Sequence changes at the interface of a minibinder for UPF0201 protein CW703_04115

The surface covered by the binder was a mixed one. A helical segment of the target offered valine and phenylalanine side chains beside a glutamine, a neighbouring loop offered serines and a leucine, and a further loop near the start of the chain carried acidic groups close to a lysine. The target was UPF0201 protein CW703_04115 from Candidatus Bathyarchaeota, and the binder was a minibinder of 92 residues. Structures and outcomes alike were computed, not measured: each statement about binding is a prediction resting on the score of a modelled interface.

Target sequence: MKFHLKGQVKIYPTEDLEKVKTAVENIFSSINFRLEDAGDFQVLFFESETMDSLQKMKNILRQDQIRDAVRRFLNERIEENKIRFWLNKQVAFVGHVSVCEIPTESSLGPIEVEIECEDPKKLVDWLSPSSIQ

Starting design: DFEKEAYLILDEFISMAKSVKIKSVLSPEDYSITKNEDGSYTLRLSTSKNPRLKKLLLLIKDKGFIDDAKNISVDLEYDEDEDYFYITVRRN

Predicted structure:
Amino acid sequence: MKFHLKGQVKIYPTEDLEKVKTAVENIFSSINFRLEDAGDFQVLFFESETMDSLQKMKNILRQDQIRDAVRRFLNERIEENKIRFWLNKQVAFVGHVSVCEIPTESSLGPIEVEIECEDPKKLVDWLSPSSIQ
Amino acid sequence: DFEKEAYLILDEFISMAKSVKIKSVLSPEDYSITKNEDGSYTLRLSTSKNPRLKKLLLLIKDKGFIDDAKNISVDLEYDEDEDYFYITVRRN
Repeated sequence: MKFHLKGQVKIYPTEDLEKVKTAVENIFSSINFRLEDAGDFQVLFFESETMDSLQKMKNILRQDQIRDAVRRFLNERIEENKIRFWLNKQVAFVGHVSVCEIPTESSLGPIEVEIECEDPKKLVDWLSPSSIQ
Repeated sequence: DFEKEAYLILDEFISMAKSVKIKSVLSPEDYSITKNEDGSYTLRLSTSKNPRLKKLLLLIKDKGFIDDAKNISVDLEYDEDEDYFYITVRRN
């Protein structure tokens, strides 16, 4: 299965770069970073070619008992072979997942994620399975 | 511009409160922002209807907030009796 995850997150001058990297690494694994200076803020880009990148997120969704809510949210955001979603970076820094309803919901900027794969519905089923047995 | 920076930080906590609620809208009575005499800003934020928000705010109090550069401090105090967090942004 072809898989590509890419993301980005703004780093404002009041924010600690290493803490923002930790926030991303708490949720995603097997990723490569690239930093760009955008003047008023920096942008931290990350990407991965392997589904291993989602293993931490999968575990967090189960442990926090939010799989049904996140499953519904992600299914609503599938466009062709892509899924786009936004995570609160401060919640990610403390090791949890909170999906942003819209990207401007986070005043300091969310972790923006885009996943491209052959079967997004199957990916969502794997990542956030129904809690009903 | 400290006021702008303070409001960006405090709005993040309000946004967090809105995003972790499943079925309810955060009411105006659930939060308020006050400018203190020393120039700091305090958000009073209710967690009485949101156990997940309470858990997350306690974790942030323990582990810290991402915005701690440029002589900014963010302090979280929990009022157990009223089930409110007081979040204060100061420039040191």

In the starting design, helix 1 of the binder ran along the serine-rich loop. There Glu12 made hydrogen bonds to target Asn88, Ser106 and Ser107, and the backbone of Leu8 bonded to Ser107. Helix 2 placed Leu56, Leu59 and Ile60 against target Gln90, Val91, Val94 and His96. The loop after helix 2 held Ile66 among target Glu15, Lys19, Lys89, Gln90 and Phe93, while Asp68 formed a salt bridge with Lys19. This was the first current lead.

The first design combined R52K and I60S, both on helix 2. It was predicted to bind far worse, and the lead was kept. Arg52 had paired with target Asp64 and bonded to the backbone of Val97; Lys52 did neither. Ile60 had packed on Gln90 and Val94, whereas Ser60 reached only Gln90. A small polar side chain probably suits Val94 poorly, but the whole pose also shifted, so the two changes cannot be separated.

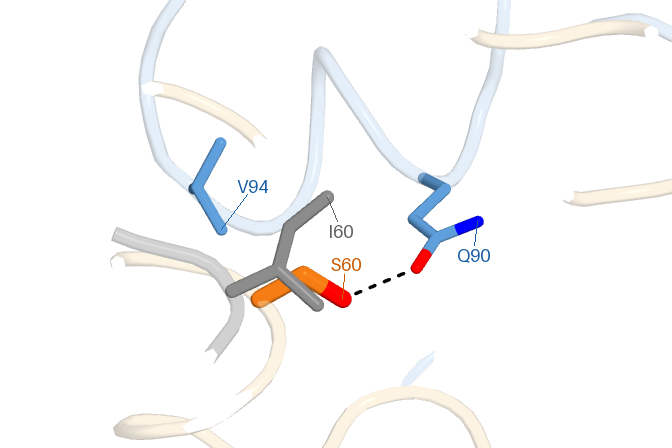
Close-up of I60S, with the old side chain in gray, the new one in orange and target residues Gln90 and Val94 in blue. The close-ups each come from a single predicted structure, whose polar contacts are dashed; only those that persist from model to model count as bonds in the text.

Two neighbours on helix 1 were changed next, by D11S and E12H. The design was predicted to bind worse and was not carried forward. Asp11 had made only slight contact with target Ser107, and Ser11 made none. His12 packed on Gln90 and Leu108 and kept a hydrogen bond to Ser106, but the bonds of Glu12 to Asn88 and Ser107 were gone. That loss of polar contacts may account for the result.

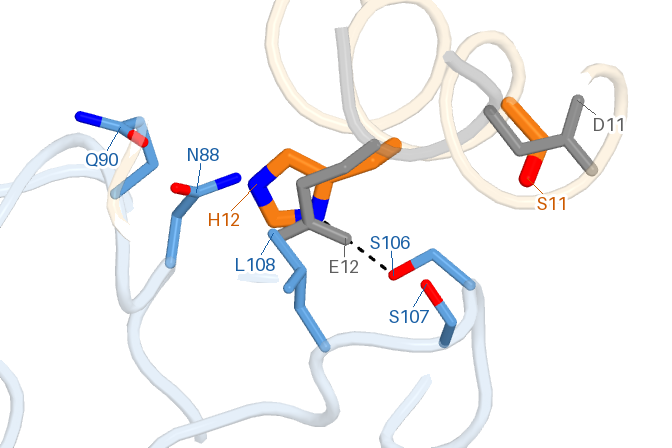
Close-up of E12H and D11S, with target residues Asn88, Gln90, Ser106, Ser107 and Leu108.

E12S was then paired with L56I on helix 2. This design, too, was predicted to bind worse, leaving the lead in place. Ser12 had only faint contact with target Asn88 and Glu105, presumably because its side chain is much shorter than that of glutamate. Ile56 still packed on Val91 and His96, as Leu56 had. The backbone bond from Leu8 to Ser107 was also lost, and the pairing does not show which change mattered more.

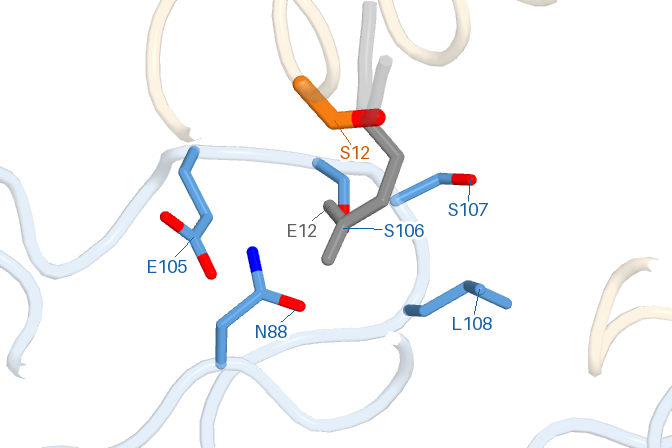
Close-up of E12S, with target residues Asn88, Glu105, Ser106, Ser107 and Leu108.

Another design carried E12L on helix 1 and I66K in the loop after helix 2. It was predicted to bind far worse, and the lead stood. The model gave no reliable placement for this variant, so its new contacts cannot be read. In the lead, Ile66 packed on Phe93 and lay beside target Lys19 and Lys89; a lysine there would bring a positive charge close to two others, a likely though unproven source of trouble.

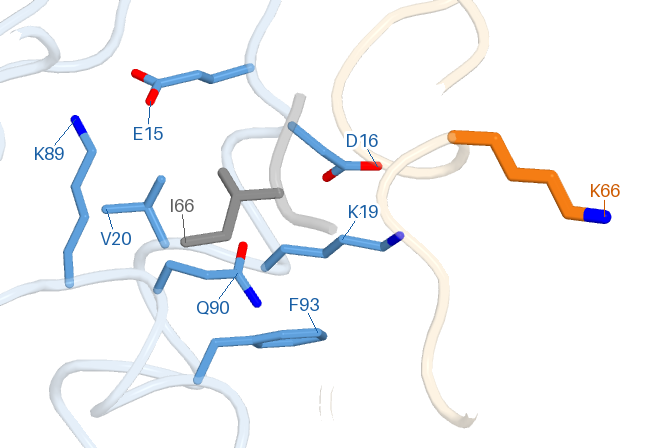
Close-up of I66K, laid onto the earlier design's pose, with target residues Glu15, Asp16, Lys19, Val20, Lys89, Gln90 and Phe93.

I60T, G64M and D67H were introduced together, and the predicted binding was worse, so none was retained. Thr60 packed on Gln90 but no longer on Val94, in keeping with its greater polarity. Met64 preserved the backbone bond to Gln90. His67 kept the hydrogen bond to target Thr14 and packed on Glu15 and Leu108. Elsewhere Glu12 lost its bond to Asn88, and the share of each change remains unknown.

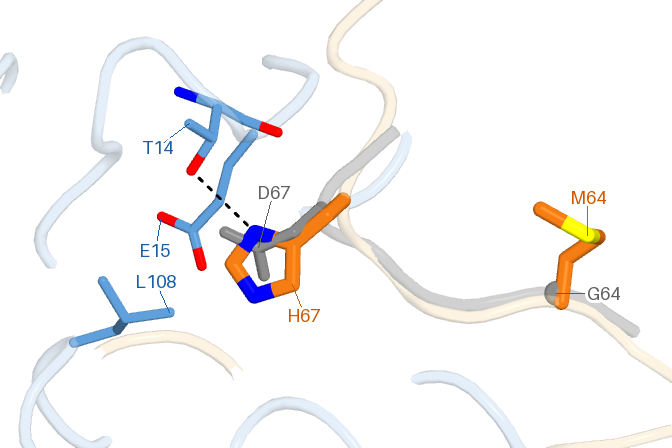
Close-up of D67H and G64M, with target residues Thr14, Glu15 and Leu108.

With M16F on helix 1 and A69R in the loop after helix 2, the design was predicted to bind worse than the lead, which was kept. Met16 had packed on target Gln90 and Val91; Phe16 touched only Val91. Ala69 had paired with Thr14 backbone to backbone, and Arg69 packed on Thr14 without that pairing. The much larger side chain may have disturbed the loop, but either change could be responsible.

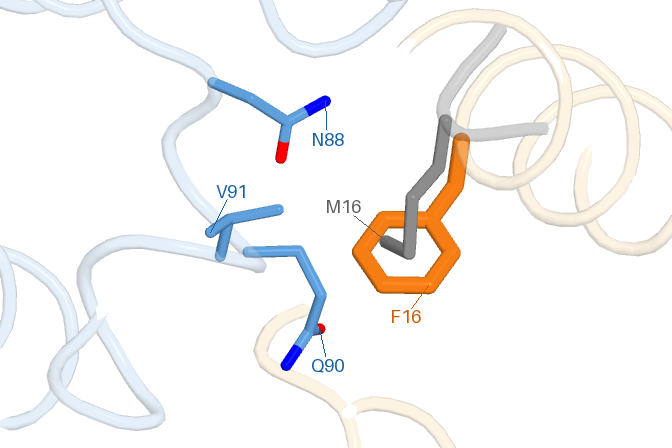
Close-up of M16F, with target residues Asn88, Gln90 and Val91.

E12S returned, this time with D67F. Predicted binding was about the same, and the lead was not replaced. Ser12 again made little contact, now with Ser106 and Leu108. Asp67 had bonded to Thr14 while sitting close to the like charge of target Glu15; Phe67 packed on Thr14 and Leu108 instead. Removing that repulsion and adding a hydrophobic contact may have offset the loss at position 12.

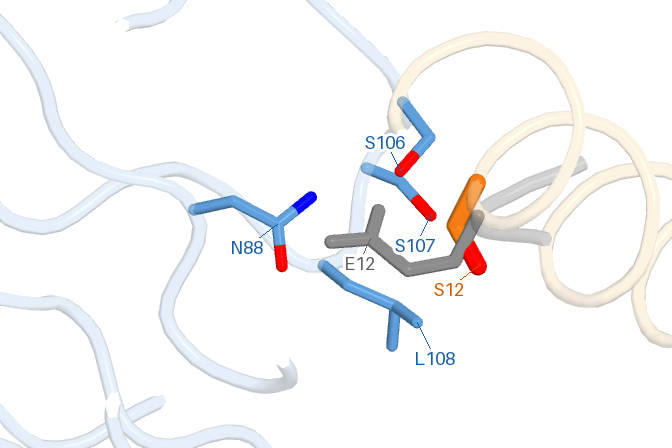
Close-up of E12S, with target residues Asn88, Ser106, Ser107 and Leu108.

The pair L56F and K70G came next. The design was predicted to bind about as well as the lead, which stayed unchanged. Phe56 packed on Val91 and His96 just as Leu56 had, plausibly because both side chains are large and hydrophobic. Lys70 had packed on target Pro13, and Gly70 only grazed it. Some bonds from helix 1 to Ser107 and Asn88 disappeared without a clear predicted penalty.

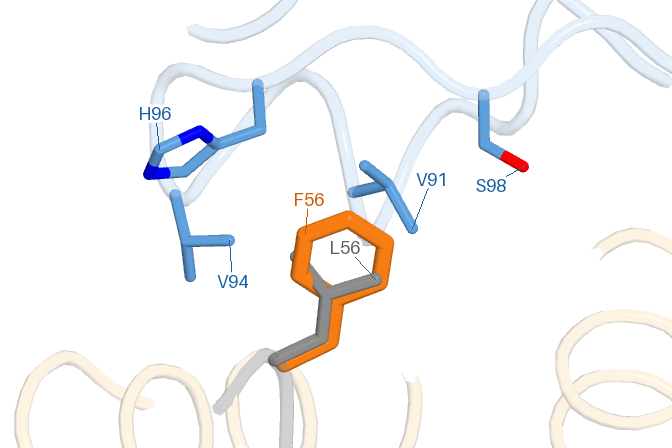
Close-up of L56F, with target residues Val91, Val94, His96 and Ser98.

Tyrosine was placed at two loop positions by G64Y and D68Y. The result was predicted to bind far worse, and the lead was retained. Gly64 had given a backbone bond to Gln90, which Tyr64 did not. Asp68 had paired with the backbone of Thr14 and formed a salt bridge with Lys19; Tyr68 made only faint contact with Thr14. Tyrosine carries no negative charge to answer Lys19, which probably contributed, though the two changes were not tested apart.

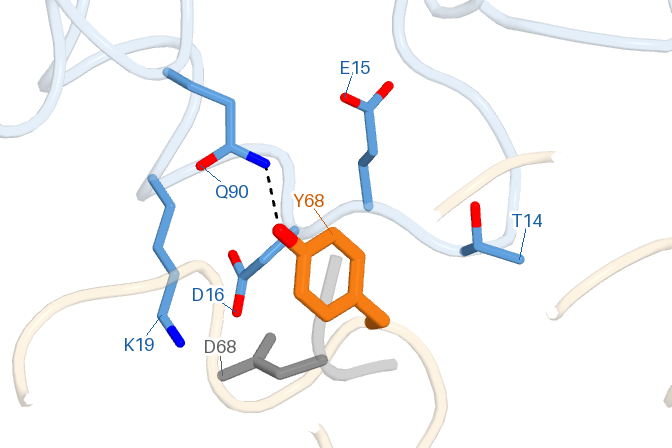
Close-up of D68Y, with target residues Thr14, Glu15, Asp16, Lys19 and Gln90.

M16I, L56H and K70W were combined in a further design. It was predicted to bind worse, and the lead did not change. Ile16 packed on Gln90 and Val91, as Met16 had. His56 held on to His96 but lost Val91, a hydrophobic neighbour that a more polar ring probably suits less well. Trp70 had no lasting contact with the target, where Lys70 had packed on Pro13.

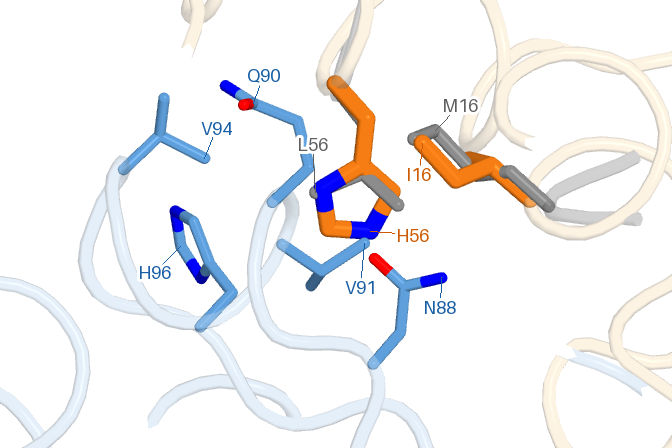
Close-up of M16I and L56H, with target residues Asn88, Gln90, Val91, Val94 and His96.

I60Y, F65Y and A69R followed as a set, and the design was predicted to bind far worse; it was set aside. Tyr60 packed on Gln90 and Val94 and added a hydrogen bond to Gln90. Tyr65 kept its backbone bond to Lys19 but no longer packed on Gln90. Arg69 bonded to Thr14 yet again lacked the backbone pairing. Contacts from Glu5 and Glu12 were also lost, but the contacts as a whole do not explain so large a drop.

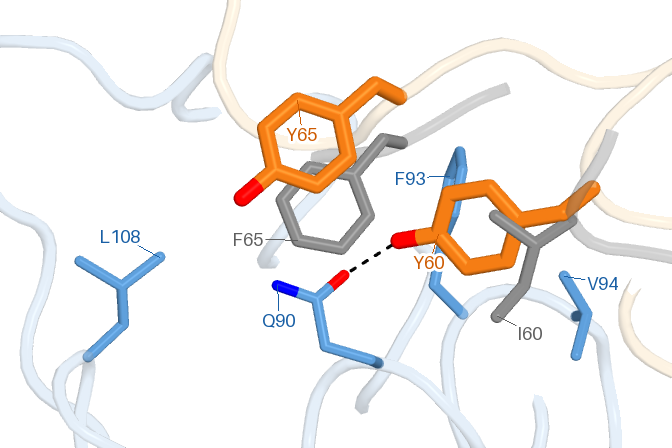
Close-up of F65Y and I60Y, with target residues Gln90, Phe93, Val94 and Leu108.

E12K reversed the charge on helix 1, and D67N removed one in the loop. Predicted binding was about the same, so the lead remained. Lys12 gave up the hydrogen bonds of Glu12 but formed a salt bridge with target Glu15. Asn67 made only slight contact with Thr14, Glu15 and Leu108. The favorable pairing of opposite charges may have made up for the lost bonds.

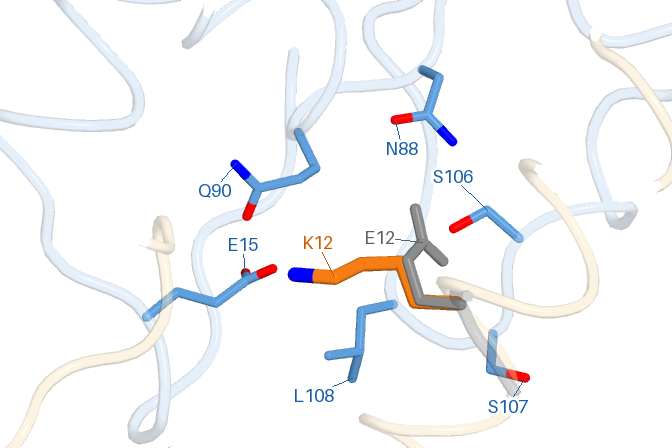
Close-up of E12K, with target residues Glu15, Asn88, Gln90, Ser106, Ser107 and Leu108.

L8E on helix 1 was joined by D75S on strand 3. This design was predicted to bind better and became the current lead. Leu8 had offered only a backbone bond to Ser107, whereas Glu8 packed on Ser107 and Leu108. A charged side chain may be more at home than leucine beside this serine-rich loop. Position 75 had no lasting contact before or after, although its effect was not isolated. Nearby, Asp11 gained a hydrogen bond to Ser107, while Glu12 lost several bonds and came close to Glu15.

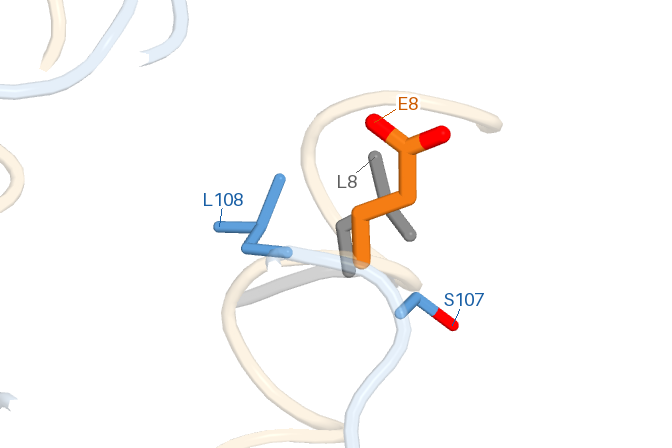
Close-up of L8E, with target residues Ser107 and Leu108.

Built on that lead, the next design carried E12N, S15R and K70G. It was predicted to bind about equally well and was not adopted. Asn12 bonded to Ser106 and packed on Leu108, and it carried no charge to repel Glu15. Arg15 packed on Ser106 but not on Glu105, which Ser15 had touched. Gly70 again had little contact with Pro13. Asp11 lost its bond to Ser107, so gains and losses may have balanced.

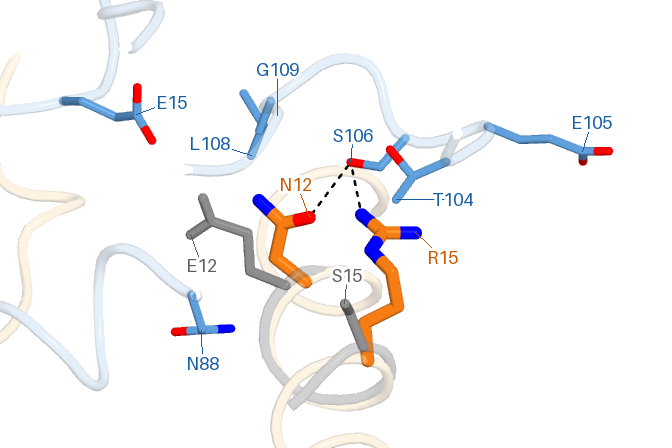
Close-up of E12N and S15R, with target residues Glu15, Asn88, Thr104, Glu105, Ser106, Leu108 and Gly109.

S46N and L56I were tried together, and the design was predicted to bind worse; the lead was unchanged. Position 46 had no lasting contact with the target in either form, which points to position 56 without proving it. Ile56 packed on Val91 but not on His96. As isoleucine is as hydrophobic as leucine and of equal size, its different branching may matter here.

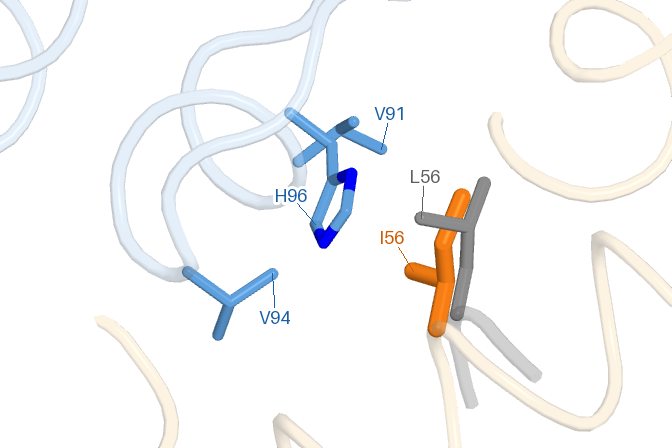
Close-up of L56I, with target residues Val91, Val94 and His96.

E5D, S19D and D67F were then introduced together. The design was predicted to bind better and took over as the current lead. Asp5 packed on Thr14, as Glu5 had. Ser19 had made only light contact around Ser98, while Asp19 packed on it and gained a hydrogen bond. Phe67 replaced an acid lying near Glu15 and packed on Glu15 and Leu108; relief of like-charge repulsion may have helped. Arg52 lost its salt bridge with Asp64, and the credit cannot be divided among the three changes.

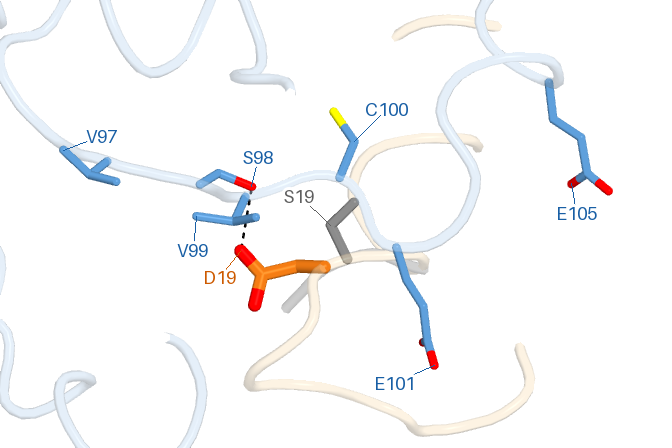
Close-up of S19D, with target residues Val97, Ser98, Val99, Cys100, Glu101 and Glu105.

I9V on helix 1 and I60V on helix 2 each shortened a hydrophobic side chain. Predicted binding was about the same, and the lead was kept. Val9 packed on Thr14 as Ile9 had, and Val60 packed on both Gln90 and Val94. Valine, though smaller, is still hydrophobic, which probably explains why so little changed.

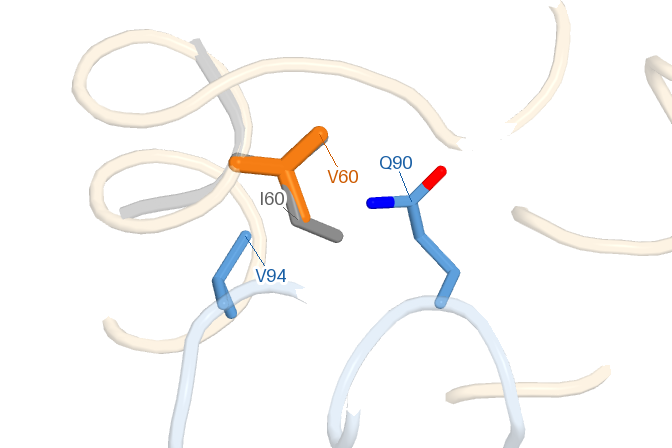
Close-up of I60V, with target residues Gln90 and Val94.

The best design was therefore the one carrying L8E, D75S, E5D, S19D and D67F, predicted to bind far better than the starting design.

Final design: DFEKDAYEILDEFISMAKDVKIKSVLSPEDYSITKNEDGSYTLRLSTSKNPRLKKLLLLIKDKGFIFDAKNISVSLEYDEDEDYFYITVRRN

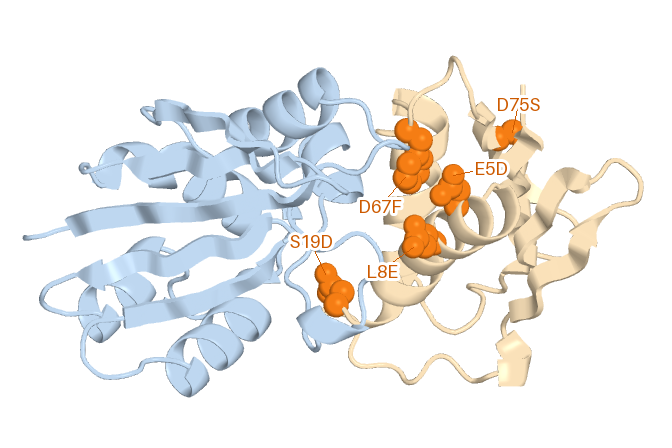
The whole final complex, with the target in pale blue, the binder in pale orange and the side chains that differ from the start as orange spheres.

Taken together, the predictions favored a binder that met each part of this surface with a different chemistry. Against Gln90, Val91, Val94 and His96, helix 2 wanted hydrophobic side chains. At position 60, isoleucine and valine served about equally, while every design with serine, threonine or tyrosine fell behind, always alongside other changes. At position 56, leucine or phenylalanine was favored over isoleucine or histidine. Ile66 filled a pocket of contacts around Phe93, and lysine there is best avoided, although it was tested only together with E12L.

Along the serine-rich loop, polar and acidic side chains fitted well. Glutamate at position 8 appeared in the first improved design, and aspartate at position 19, beside Ser98, in the second. Position 12 tolerated several polar replacements in some combinations, but none improved on glutamate. Near Glu15, phenylalanine at position 67 looked preferable to an acid, though it accompanied a gain only in company with other changes.

The loop from Gly64 to Ala69 worked largely through its backbone. The predictions advise against tyrosine at positions 64 and 68 together, and arginine at 69 appeared only in designs that fell behind. Position 70 mattered less, since glycine was tolerated there twice. These preferences remain computed ones, and whether any of the designs binds is unknown.